The surface covered by the binder was mostly helical, with a greasy strip running between charged patches. It belonged to ComR from Planctomycetales, an HTH-type transcriptional repressor, a kind of protein that binds DNA to turn genes down. The binder was a 63-residue miniprotein. All structures and outcomes here were computed, not measured, and experiments would be needed to confirm any effect on binding.

Target sequence: MTRGRPREFDEKKALEAALEVFWRKGYEGASCDELLSAMGLNAGSMYAAFGDKQALYDKAFELYCETVFSKGAAALDGPGTPLENVKAMIQGISDHMSSPECKGCFVGNTLIEFGAENKEIAEMARRVMKHFQTALEQKLKAAQESGELSENVAPTEMALFLVNMAQGLNVMARANAGKEAIQSITQTALAML

Starting binder sequence: SQHKIFFEAFYAALRAQRRLRAIDKAGDGGKHADEKRRLEARLAYLLDIFDRIIAGEPVESVQ

This is the structural model for those sequences.
């Protein structure tokens, strides 16, 4: 079909704006009018570029994973030792959750909103979380093999605890618990390593 | 890296799910039957890749 016209807007910028609204408000809390206003689009243009609200949410979820979770993966595969990289990732999450523009973890928020309904997006969010849990476990095992991490630490159980702690920080950040509380929780977790 | 393979499969699965929903919503019987069948098979394969990586099994590539 050659009748499509070039869009006069940046699709990525519009999607970033949609992600911001969903990140703060959730799926149900984000009205169509608010999304359109934030994106700078009319309904026809939004539908043509992104589909319905559910499709838009799915694309925003994908963008979040590409831009935020890739940083987490980079930290785990960084230039340090396995343990140094685990600690760097934990500190990075803590710094993010302490920042004044913090909106929490979009993956965690998706699980909270849709998990009880077993929506496909919640299943994908669970898989992302589990992937990071497995990655943490492998790094902790590597840290033990190298002698960095005490044999008294159980890597499987510690990886689960750290994923839980990160989602707990998400809740604390959204509750405006404050930087000192978030840092205190973080230091307690780091001390176990 | 397993992170790269995981996200490659993950984004492909999200796109397949969106297309399958669109085909189902259109409700045109057999017009997209071959595409639907291929996407369903693709999605099943991609979900298996996820579950293997999550279980700690290394995966060499996504096809």
């Amino acid at each position: 079909m050659t009748r499509g016209r070039p869009r006069e807007f940046d699709e990525k910028k519009a999607l970033e704006a949609a992600l911001e609204v969903f990140w703060r408000k959730g799926y149900e809390g984000a009205s169509c009018d608010e999304l359109l206003s934030a994106m700078g689009l009319n309904a026809g243009s939004m539908y043509a570029a992104f589909g319905d609200k559910q499709a838009l949410y799915d694309k925003a979820f994908e963008l979040y994973c590409e831009t935020v979770f890739s940083k987490g993966a980079a930290a785990l595969d960084g230039p340090g030792t396995p343990l140094e990289n685990v600690k760097a990732m934990i500190q990075g999450i803590s710094d993010h959750m302490s920042s004044p523009e913090c909106k929490g973890c979009f993956v965690g928020n998706t699980l909270i909103e849709f998990g009880a309904e077993n929506k496909e997006i919640a299943e994908m969010a669970r898989r992302v979380m589990k992937h990071f849990q497995t990655a943490l476990e492998q790094k902790l095992k590597a840290a033990q093999e190298s002698g960095e991490l005490s044999e008294n630490v159980a890597p499987t159980e510690m990886a689960l605890f750290l994923v839980n702690m990160a989602q707990g920080l998400n809740v604390m950040a959204r509750a405006n618990a404050g930087k000192e509380a978030i840092q205190s929780i973080t230091q307690t977790a780091l001390a176990m390593l | 890296s397993q992170h790269k393979i995981f996200f490659e499969a993950f984004y492909a699965a999200l796109r397949a799910q969106r297309r399958l929903r669109a085909i189902d919503k259109a409700g045109d019987g057999g017009k997209h039957a071959d595409e639907k069948r291929r996407l369903e098979a693709r999605l099943a394969y991609l979900l298996d890749i996820f579950d293997r990586i999550i279980a700690g099994e290394p995966v060499e590539s996504v096809q």

On the target, Phe61, Cys65, Met124 and Val128 formed the greasy strip. Asp52, Asp58, Glu62, Glu66 and Glu120 supplied negative charge, while Arg127, Lys130 and His131 made the other end basic. The binder's first helix ran along most of this surface, and its second helix covered the area around target Arg127 and Thr134. The starting design was the first baseline. Each later design was compared with the baseline of its moment and replaced it only if it was predicted to bind better.

## Design 1: His3→Asn + Tyr11→Gln + Arg21→Met

These three substitutions in the first helix were together predicted to weaken binding. In the baseline, His3 contacted target Ala73 and hydrogen-bonded to His131, Tyr11 lay against Glu62 and Glu66 with a hydrogen bond to the backbone of Glu66, and Arg21 formed salt bridges with Asp58 and Glu120. The model could not place any of the three new side chains reliably. Methionine cannot form Arg21's salt bridges, which may have contributed, but the three effects could not be separated. The starting design remained the baseline.

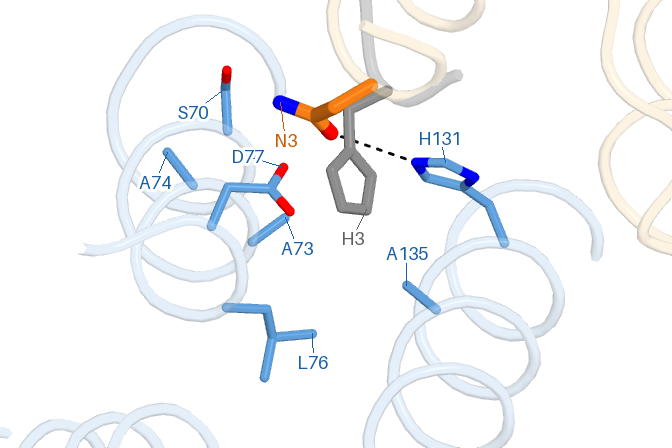
His3→Asn near target Ala73 and His131, with the old side chain in gray, the new one in orange and the target's residues in blue. Dashes in these pictures mark polar contacts in a single prediction; only those that persist from model to model count as bonds in the text.

## Design 2: Ile54→Val

This single substitution in the second helix was predicted to leave binding about unchanged. Ile54 had touched target Arg127 and Lys130, and its backbone had hydrogen-bonded to Thr134. Val54 kept only the contact with Lys130, while the binder's Phe7 gained Val128 and its Leu14 gained Phe61. Those new contacts may have offset the loss, since valine is only slightly smaller than isoleucine. The baseline kept Ile54.

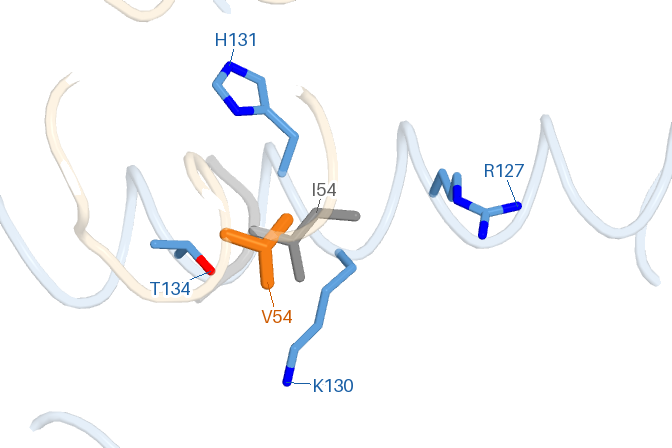
Ile54→Val beside target Arg127, Lys130, His131 and Thr134.

## Design 3: Phe6→Val

The substitution, in the first helix, was expected to reduce affinity by a large margin. Phe6 had rested on target Arg127, Val128 and His131, where the greasy strip meets the basic end. No dependable position emerged for Val6. Valine is nonpolar too, so the loss probably reflected its smaller size and missing aromatic ring. Phe6 stayed in the baseline.

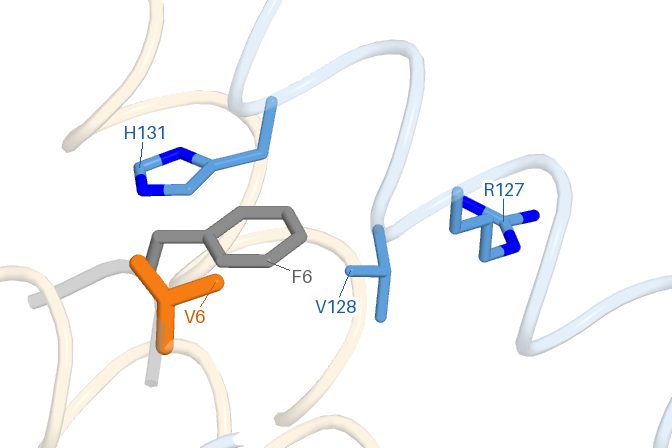
Phe6→Val facing target Arg127, Val128 and His131.

## Design 4: Phe6→Gly + Gln17→Arg

This pair came out behind the baseline in the prediction. Phe6 had the contacts just described, and Gln17, farther along the same helix, touched target Glu120 and Met124. Neither replacement was placed with confidence. Glycine has no side chain to cover the surface, a likely handicap at position 6. An arginine near Glu120 looks reasonable on charge, but this design could not show what it did alone. Neither change was kept.

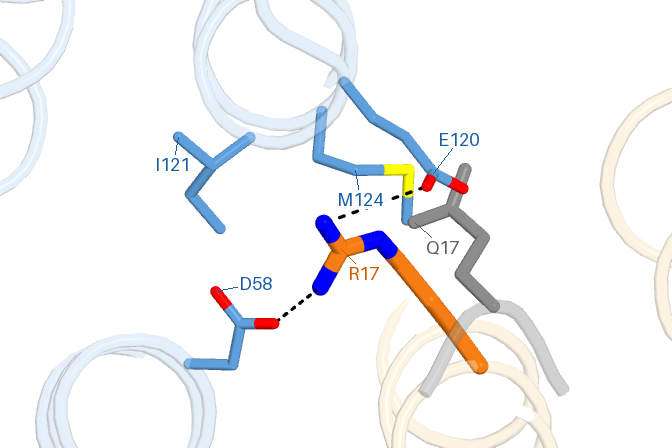
Gln17→Arg near target Asp58, Glu120, Ile121 and Met124.

## Design 5: Arg18→Lys

This substitution underperformed the baseline in silico, and by a wide margin. Arg18, in the first helix, had reached target Ala55, Asp58 and Lys59 and formed a salt bridge with Glu62. Lys18 had no clear position in the model. Since lysine is also positively charged, charge alone was apparently not enough at this position. Arg18 was retained.

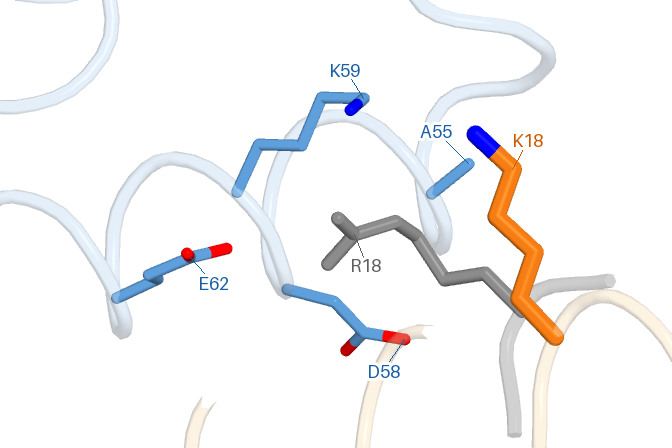
Arg18→Lys among target Ala55, Asp58, Lys59 and Glu62.

## Design 6: Phe10→Tyr + Tyr11→Phe + Glu40→Gln

Together, these substitutions were predicted to diminish binding. Phe10 had sat on the greasy strip, against target Phe61, Cys65, Met124 and Val128. Its neighbor Tyr11 had hydrogen-bonded to the backbone of Glu66, and Glu40, in the second helix, had no lasting contact with the target. None of the new side chains could be placed reliably. The first two changes added a hydroxyl on the greasy strip and removed one beside Glu66, and either could have hurt. The baseline did not change.

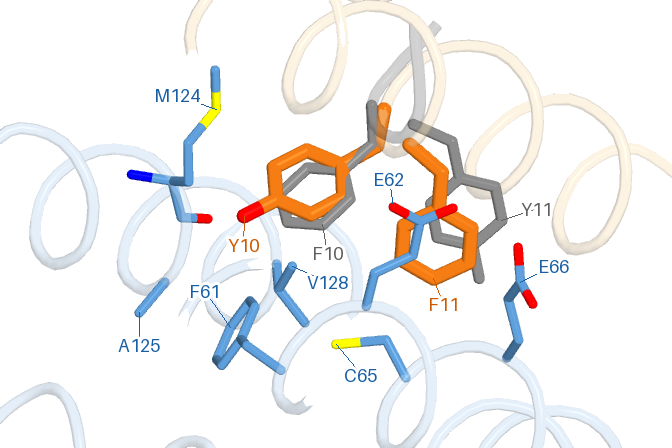
Phe10→Tyr and Tyr11→Phe near target Phe61, Glu62, Cys65, Glu66, Met124 and Val128.

## Design 7: Gln2→Glu + Gly56→Tyr

The pair was predicted to weaken binding. Gln2, near the start of the first helix, had only grazed target His131, and Glu2 did the same. Gly56, in a loop, had brushed Thr134. Tyr56 did much more, touching Thr134 and Gln138 and hydrogen-bonding to the backbone of Thr134. The contacts therefore did not explain the result, a reminder that a new hydrogen bond does not guarantee a better design. Both positions kept their original residues.

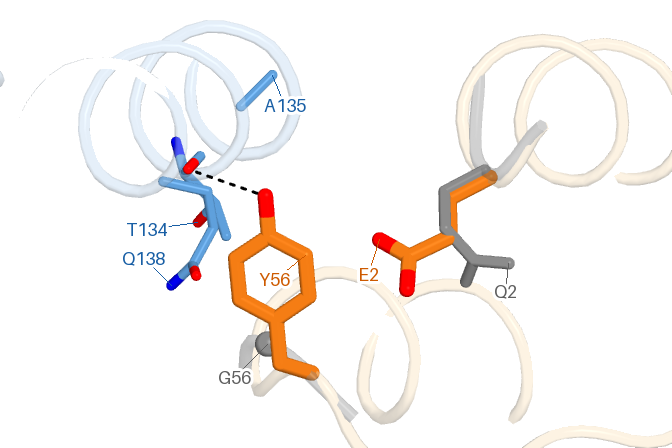
Gln2→Glu and Gly56→Tyr, with target Thr134, Ala135 and Gln138.

## Design 8: Phe7→Val + Ile53→Leu + Gly56→His

This combination was expected to reduce affinity strongly. All three original residues sat at the margin of the interface: Phe7 near target Cys65 and Phe69, Ile53 near His131 and Thr134, and Gly56 near Thr134. The model gave no trustworthy position for any replacement. Such light contacts did not account for so large a drop, and the responsible change could not be identified. The baseline was left alone.

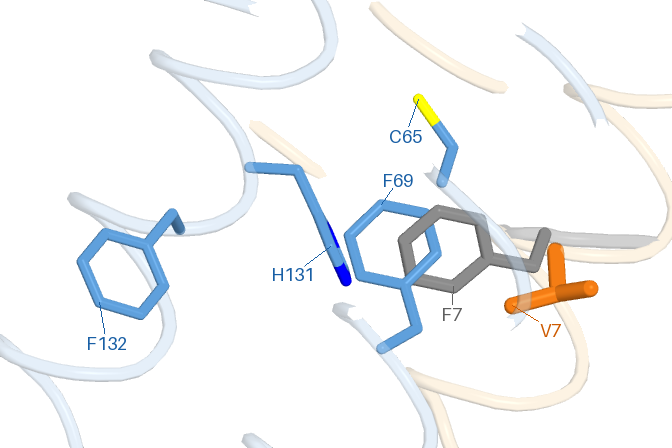
Phe7→Val near target Cys65, Phe69, His131 and Phe132.

## Design 9: Leu14→Met

This substitution, midway along the first helix, came out ahead in the prediction. Leu14 had touched target Glu62 and Met124. Met14 kept both and added Asp58 and Ile121. Elsewhere, the binder's Arg18 came close to the like-charged Lys59, and its Arg21 lost contact with Gln54. Methionine's longer nonpolar chain may have covered more of the surface in this setting. Met14 was carried forward into a new baseline.

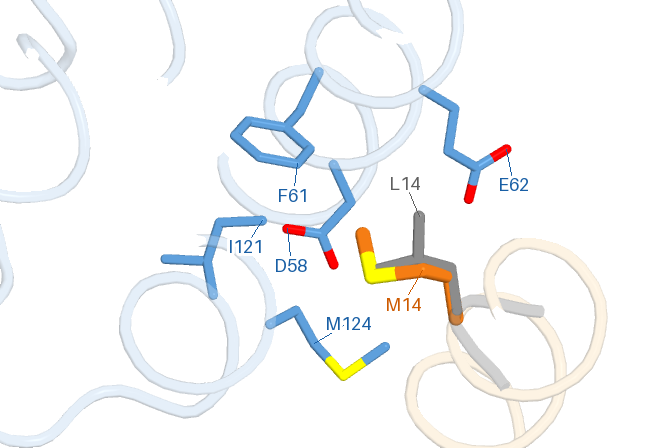
Leu14→Met near target Asp58, Phe61, Glu62, Ile121 and Met124.

## Design 10: Leu47→Met

The substitution, in the second helix, was predicted to make almost no difference to binding. Leu47 had lain against target Arg127, and Met47 did so too. The two side chains are both nonpolar and similar in size, which fits the even result. The baseline kept Leu47.

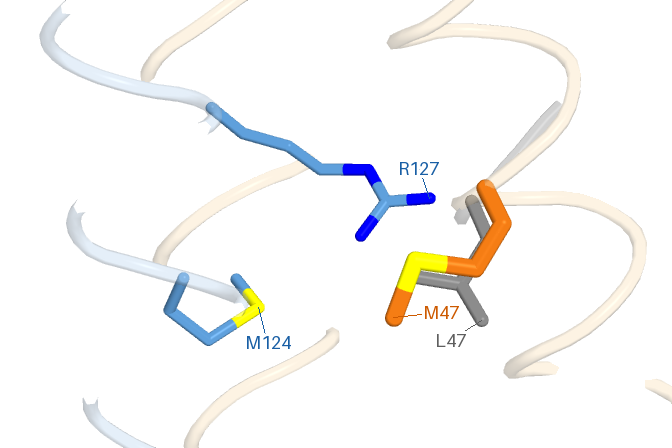
Leu47→Met beside target Met124 and Arg127.

## Design 11: His3→Asn + Lys4→Glu + Ala12→Glu

Together, these first-helix substitutions were predicted to strengthen binding. His3 had contacted target Ala73 and hydrogen-bonded to His131. Asn3 kept the hydrogen bond but lost the broader contact. Neither position 4 nor position 12 touched the target steadily, before or after. The contacts therefore did not explain the gain, and no single change could be credited. The new baseline carried Asn3, Glu4, Glu12 and Met14.

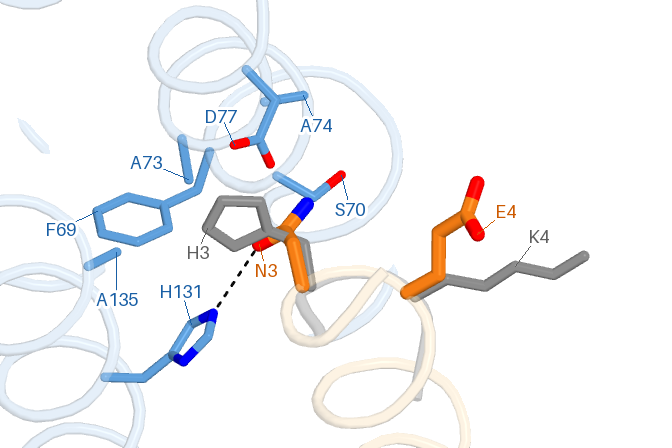
His3→Asn and Lys4→Glu near target Phe69, Ser70, Ala73, Asp77 and His131.

## Design 12: Arg18→Met

This substitution was predicted to bind about as well as the baseline. Met18 still touched target Asp58 and Lys59 but gave up Ala55 and the salt bridge with Glu62. The binder's Arg15 formed a salt bridge with Glu62 instead, while Gln17 lost its contact with Glu120. Arg15's new bridge may have made up for the lost one. Arg18 remained in the baseline.

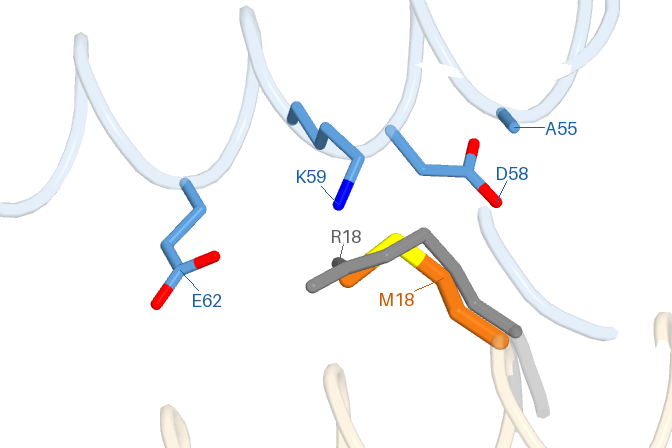
Arg18→Met among target Ala55, Asp58, Lys59 and Glu62.

## Design 13: Phe6→His + Ile53→Asn

The pair underperformed the baseline in silico. His6 touched and hydrogen-bonded to target His131 but lost Arg127 and Val128. Ile53 had grazed His131 and Thr134, whereas Asn53 grazed only Gln138. There were gains elsewhere, including a salt bridge between the binder's Arg15 and Glu62, but Phe7 lost Ser70 and Met14 lost Ile121. Histidine's more polar ring may have suited Val128 poorly, though Asn53 could also have contributed. Both changes were dropped.

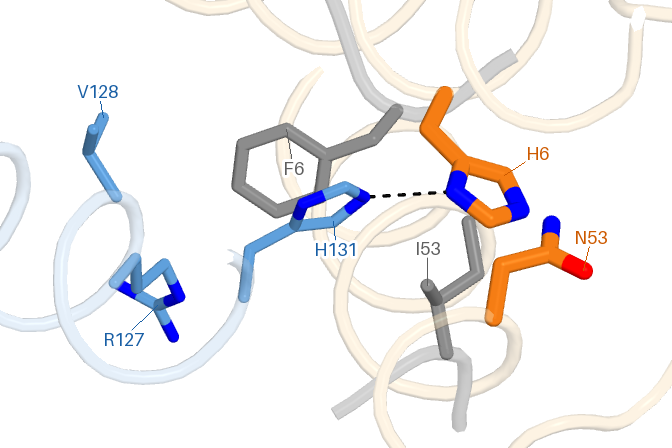
Phe6→His and Ile53→Asn near target Arg127, Val128 and His131.

## Design 14: Arg18→Lys

Tested again on the newer baseline, this substitution was predicted to weaken binding, though less severely than before. Arg18 had contacted target Ala55, Asp58 and Lys59 and bridged to Glu62. Lys18 only grazed Phe50 and Lys59, another positive residue. A positive charge that missed the acidic residues and sat near Lys59 probably had little to offer. Arg18 stayed.

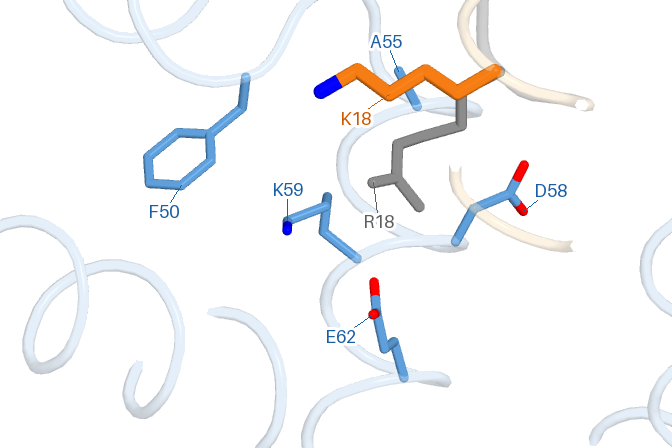
Arg18→Lys near target Phe50, Ala55, Asp58, Lys59 and Glu62.

## Design 15: Phe10→Pro

This substitution was predicted to diminish binding greatly. Phe10 had rested on target Phe61, Met124 and Val128, at the center of the greasy strip. Pro10 had no reliable placement. Proline fits badly inside a helix and lacks phenylalanine's aromatic ring, so both the helix and its contact with the strip may have suffered. The baseline kept Phe10.

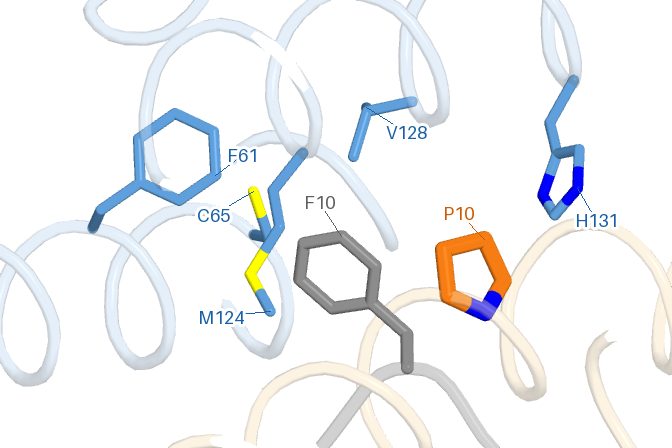
Phe10→Pro facing target Phe61, Cys65, Met124, Val128 and His131.

## Design 16: Arg18→His + Ile53→Thr

Together, these substitutions came out behind in the prediction. His18 kept target Ala55 and Lys59 but lost Asp58 and the salt bridge with Glu62. Thr53 grazed His131 and Thr134, much as Ile53 had. The binder's Tyr11 gained a hydrogen bond to the backbone of Cys65, and Arg15 bridged to Glu62, yet Gln17 lost both Glu120 and Met124, and Met14 lost Ile121. Those losses may have outweighed the gains. Neither change was adopted.

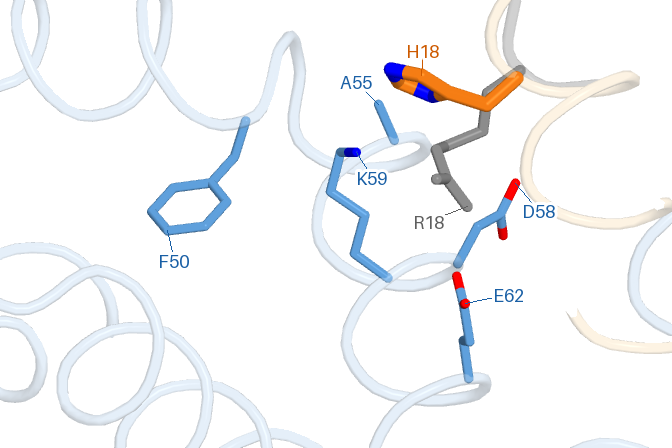
Arg18→His near target Phe50, Ala55, Asp58, Lys59 and Glu62.

## Design 17: Met14→Leu + Phe50→Leu

This pair was predicted to boost binding by a large margin. Leu14 touched target Phe61, Glu62 and Met124, giving up Asp58 and Ile121. In the second helix, Leu50 kept Phe50's contact with Arg127 but lost Met124. The binder's Tyr11 hydrogen-bonded to the backbone of Cys65, Arg15 bridged to Glu62, and Arg18 was no longer crowded against Lys59. Similar gains at Tyr11 and Arg15 had accompanied a weaker design, so they could not explain the improvement alone. Nor could it be assigned to either leucine. Both entered the new baseline.

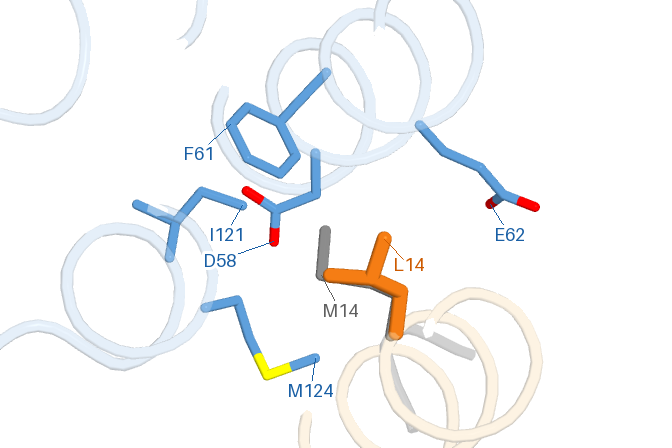
Met14→Leu near target Asp58, Phe61, Glu62, Ile121 and Met124.

## Design 18: Arg15→Gln

This first-helix substitution was predicted to leave binding much as it was. Arg15 had formed a salt bridge with target Glu62, and Gln15 replaced it with a hydrogen bond. The binder's Arg18 also bridged to Glu62 in the baseline, so Arg15's charge may have been partly redundant. Arg15 was kept.

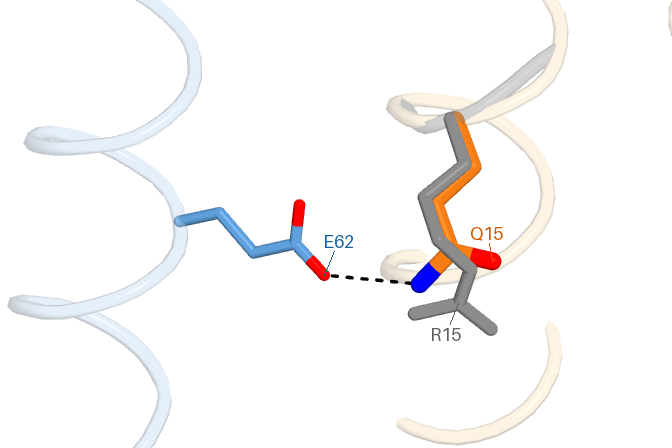
Arg15→Gln beside target Glu62.

## The best design

Design 17 remained the best overall and was predicted to bind far more strongly than the starting design. It differed from the start by Asn3, Glu4, Glu12 and Leu50, with position 14 back to its original leucine.

Final binder sequence: SQNEIFFEAFYEALRAQRRLRAIDKAGDGGKHADEKRRLEARLAYLLDILDRIIAGEPVESVQ

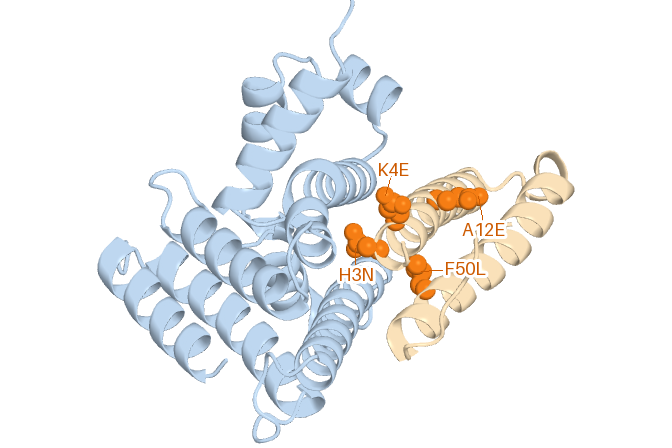
The whole final complex, with the target in pale blue, the binder in pale orange and the side chains that differ from the start as orange spheres.

## What this target wants from a binder

The predictions favored an aromatic, greasy face on the first helix. Phe10 belonged on target Phe61, Cys65, Met124 and Val128, and proline there was strongly disfavored. Phe6 covered Val128 and His131, and valine, tested alone, was much worse. Glycine and histidine at position 6 also appeared in weaker designs, but with other changes. Tyr11, which could hydrogen-bond to the target's backbone, was worth keeping, although its replacements were never tested alone.

Position 14 called for a flexible, nonpolar side chain. Methionine beat leucine in the starting design, yet leucine returned in the best one alongside Leu50, so the choice seemed to depend on its surroundings.

Near the target's acidic residues, Arg18 was the safest choice. Lysine lost both times, while methionine roughly held even, so positive charge was not the whole story. Arg21 and Lys25 formed salt bridges with target acids, but neither was tested alone. Position 15 tolerated either arginine or glutamine opposite Glu62.

On the second helix, modest nonpolar side chains served well: leucine or methionine at 47, and isoleucine or valine at 54. Asn3, Glu4 and Glu12 helped as a group, for reasons the contacts did not reveal.

The main things to avoid were shrinking Phe6, breaking the first helix at Phe10 and swapping Arg18 for lysine. Added contacts were not a reliable guide either, as Tyr56 showed when its design came out weaker despite them.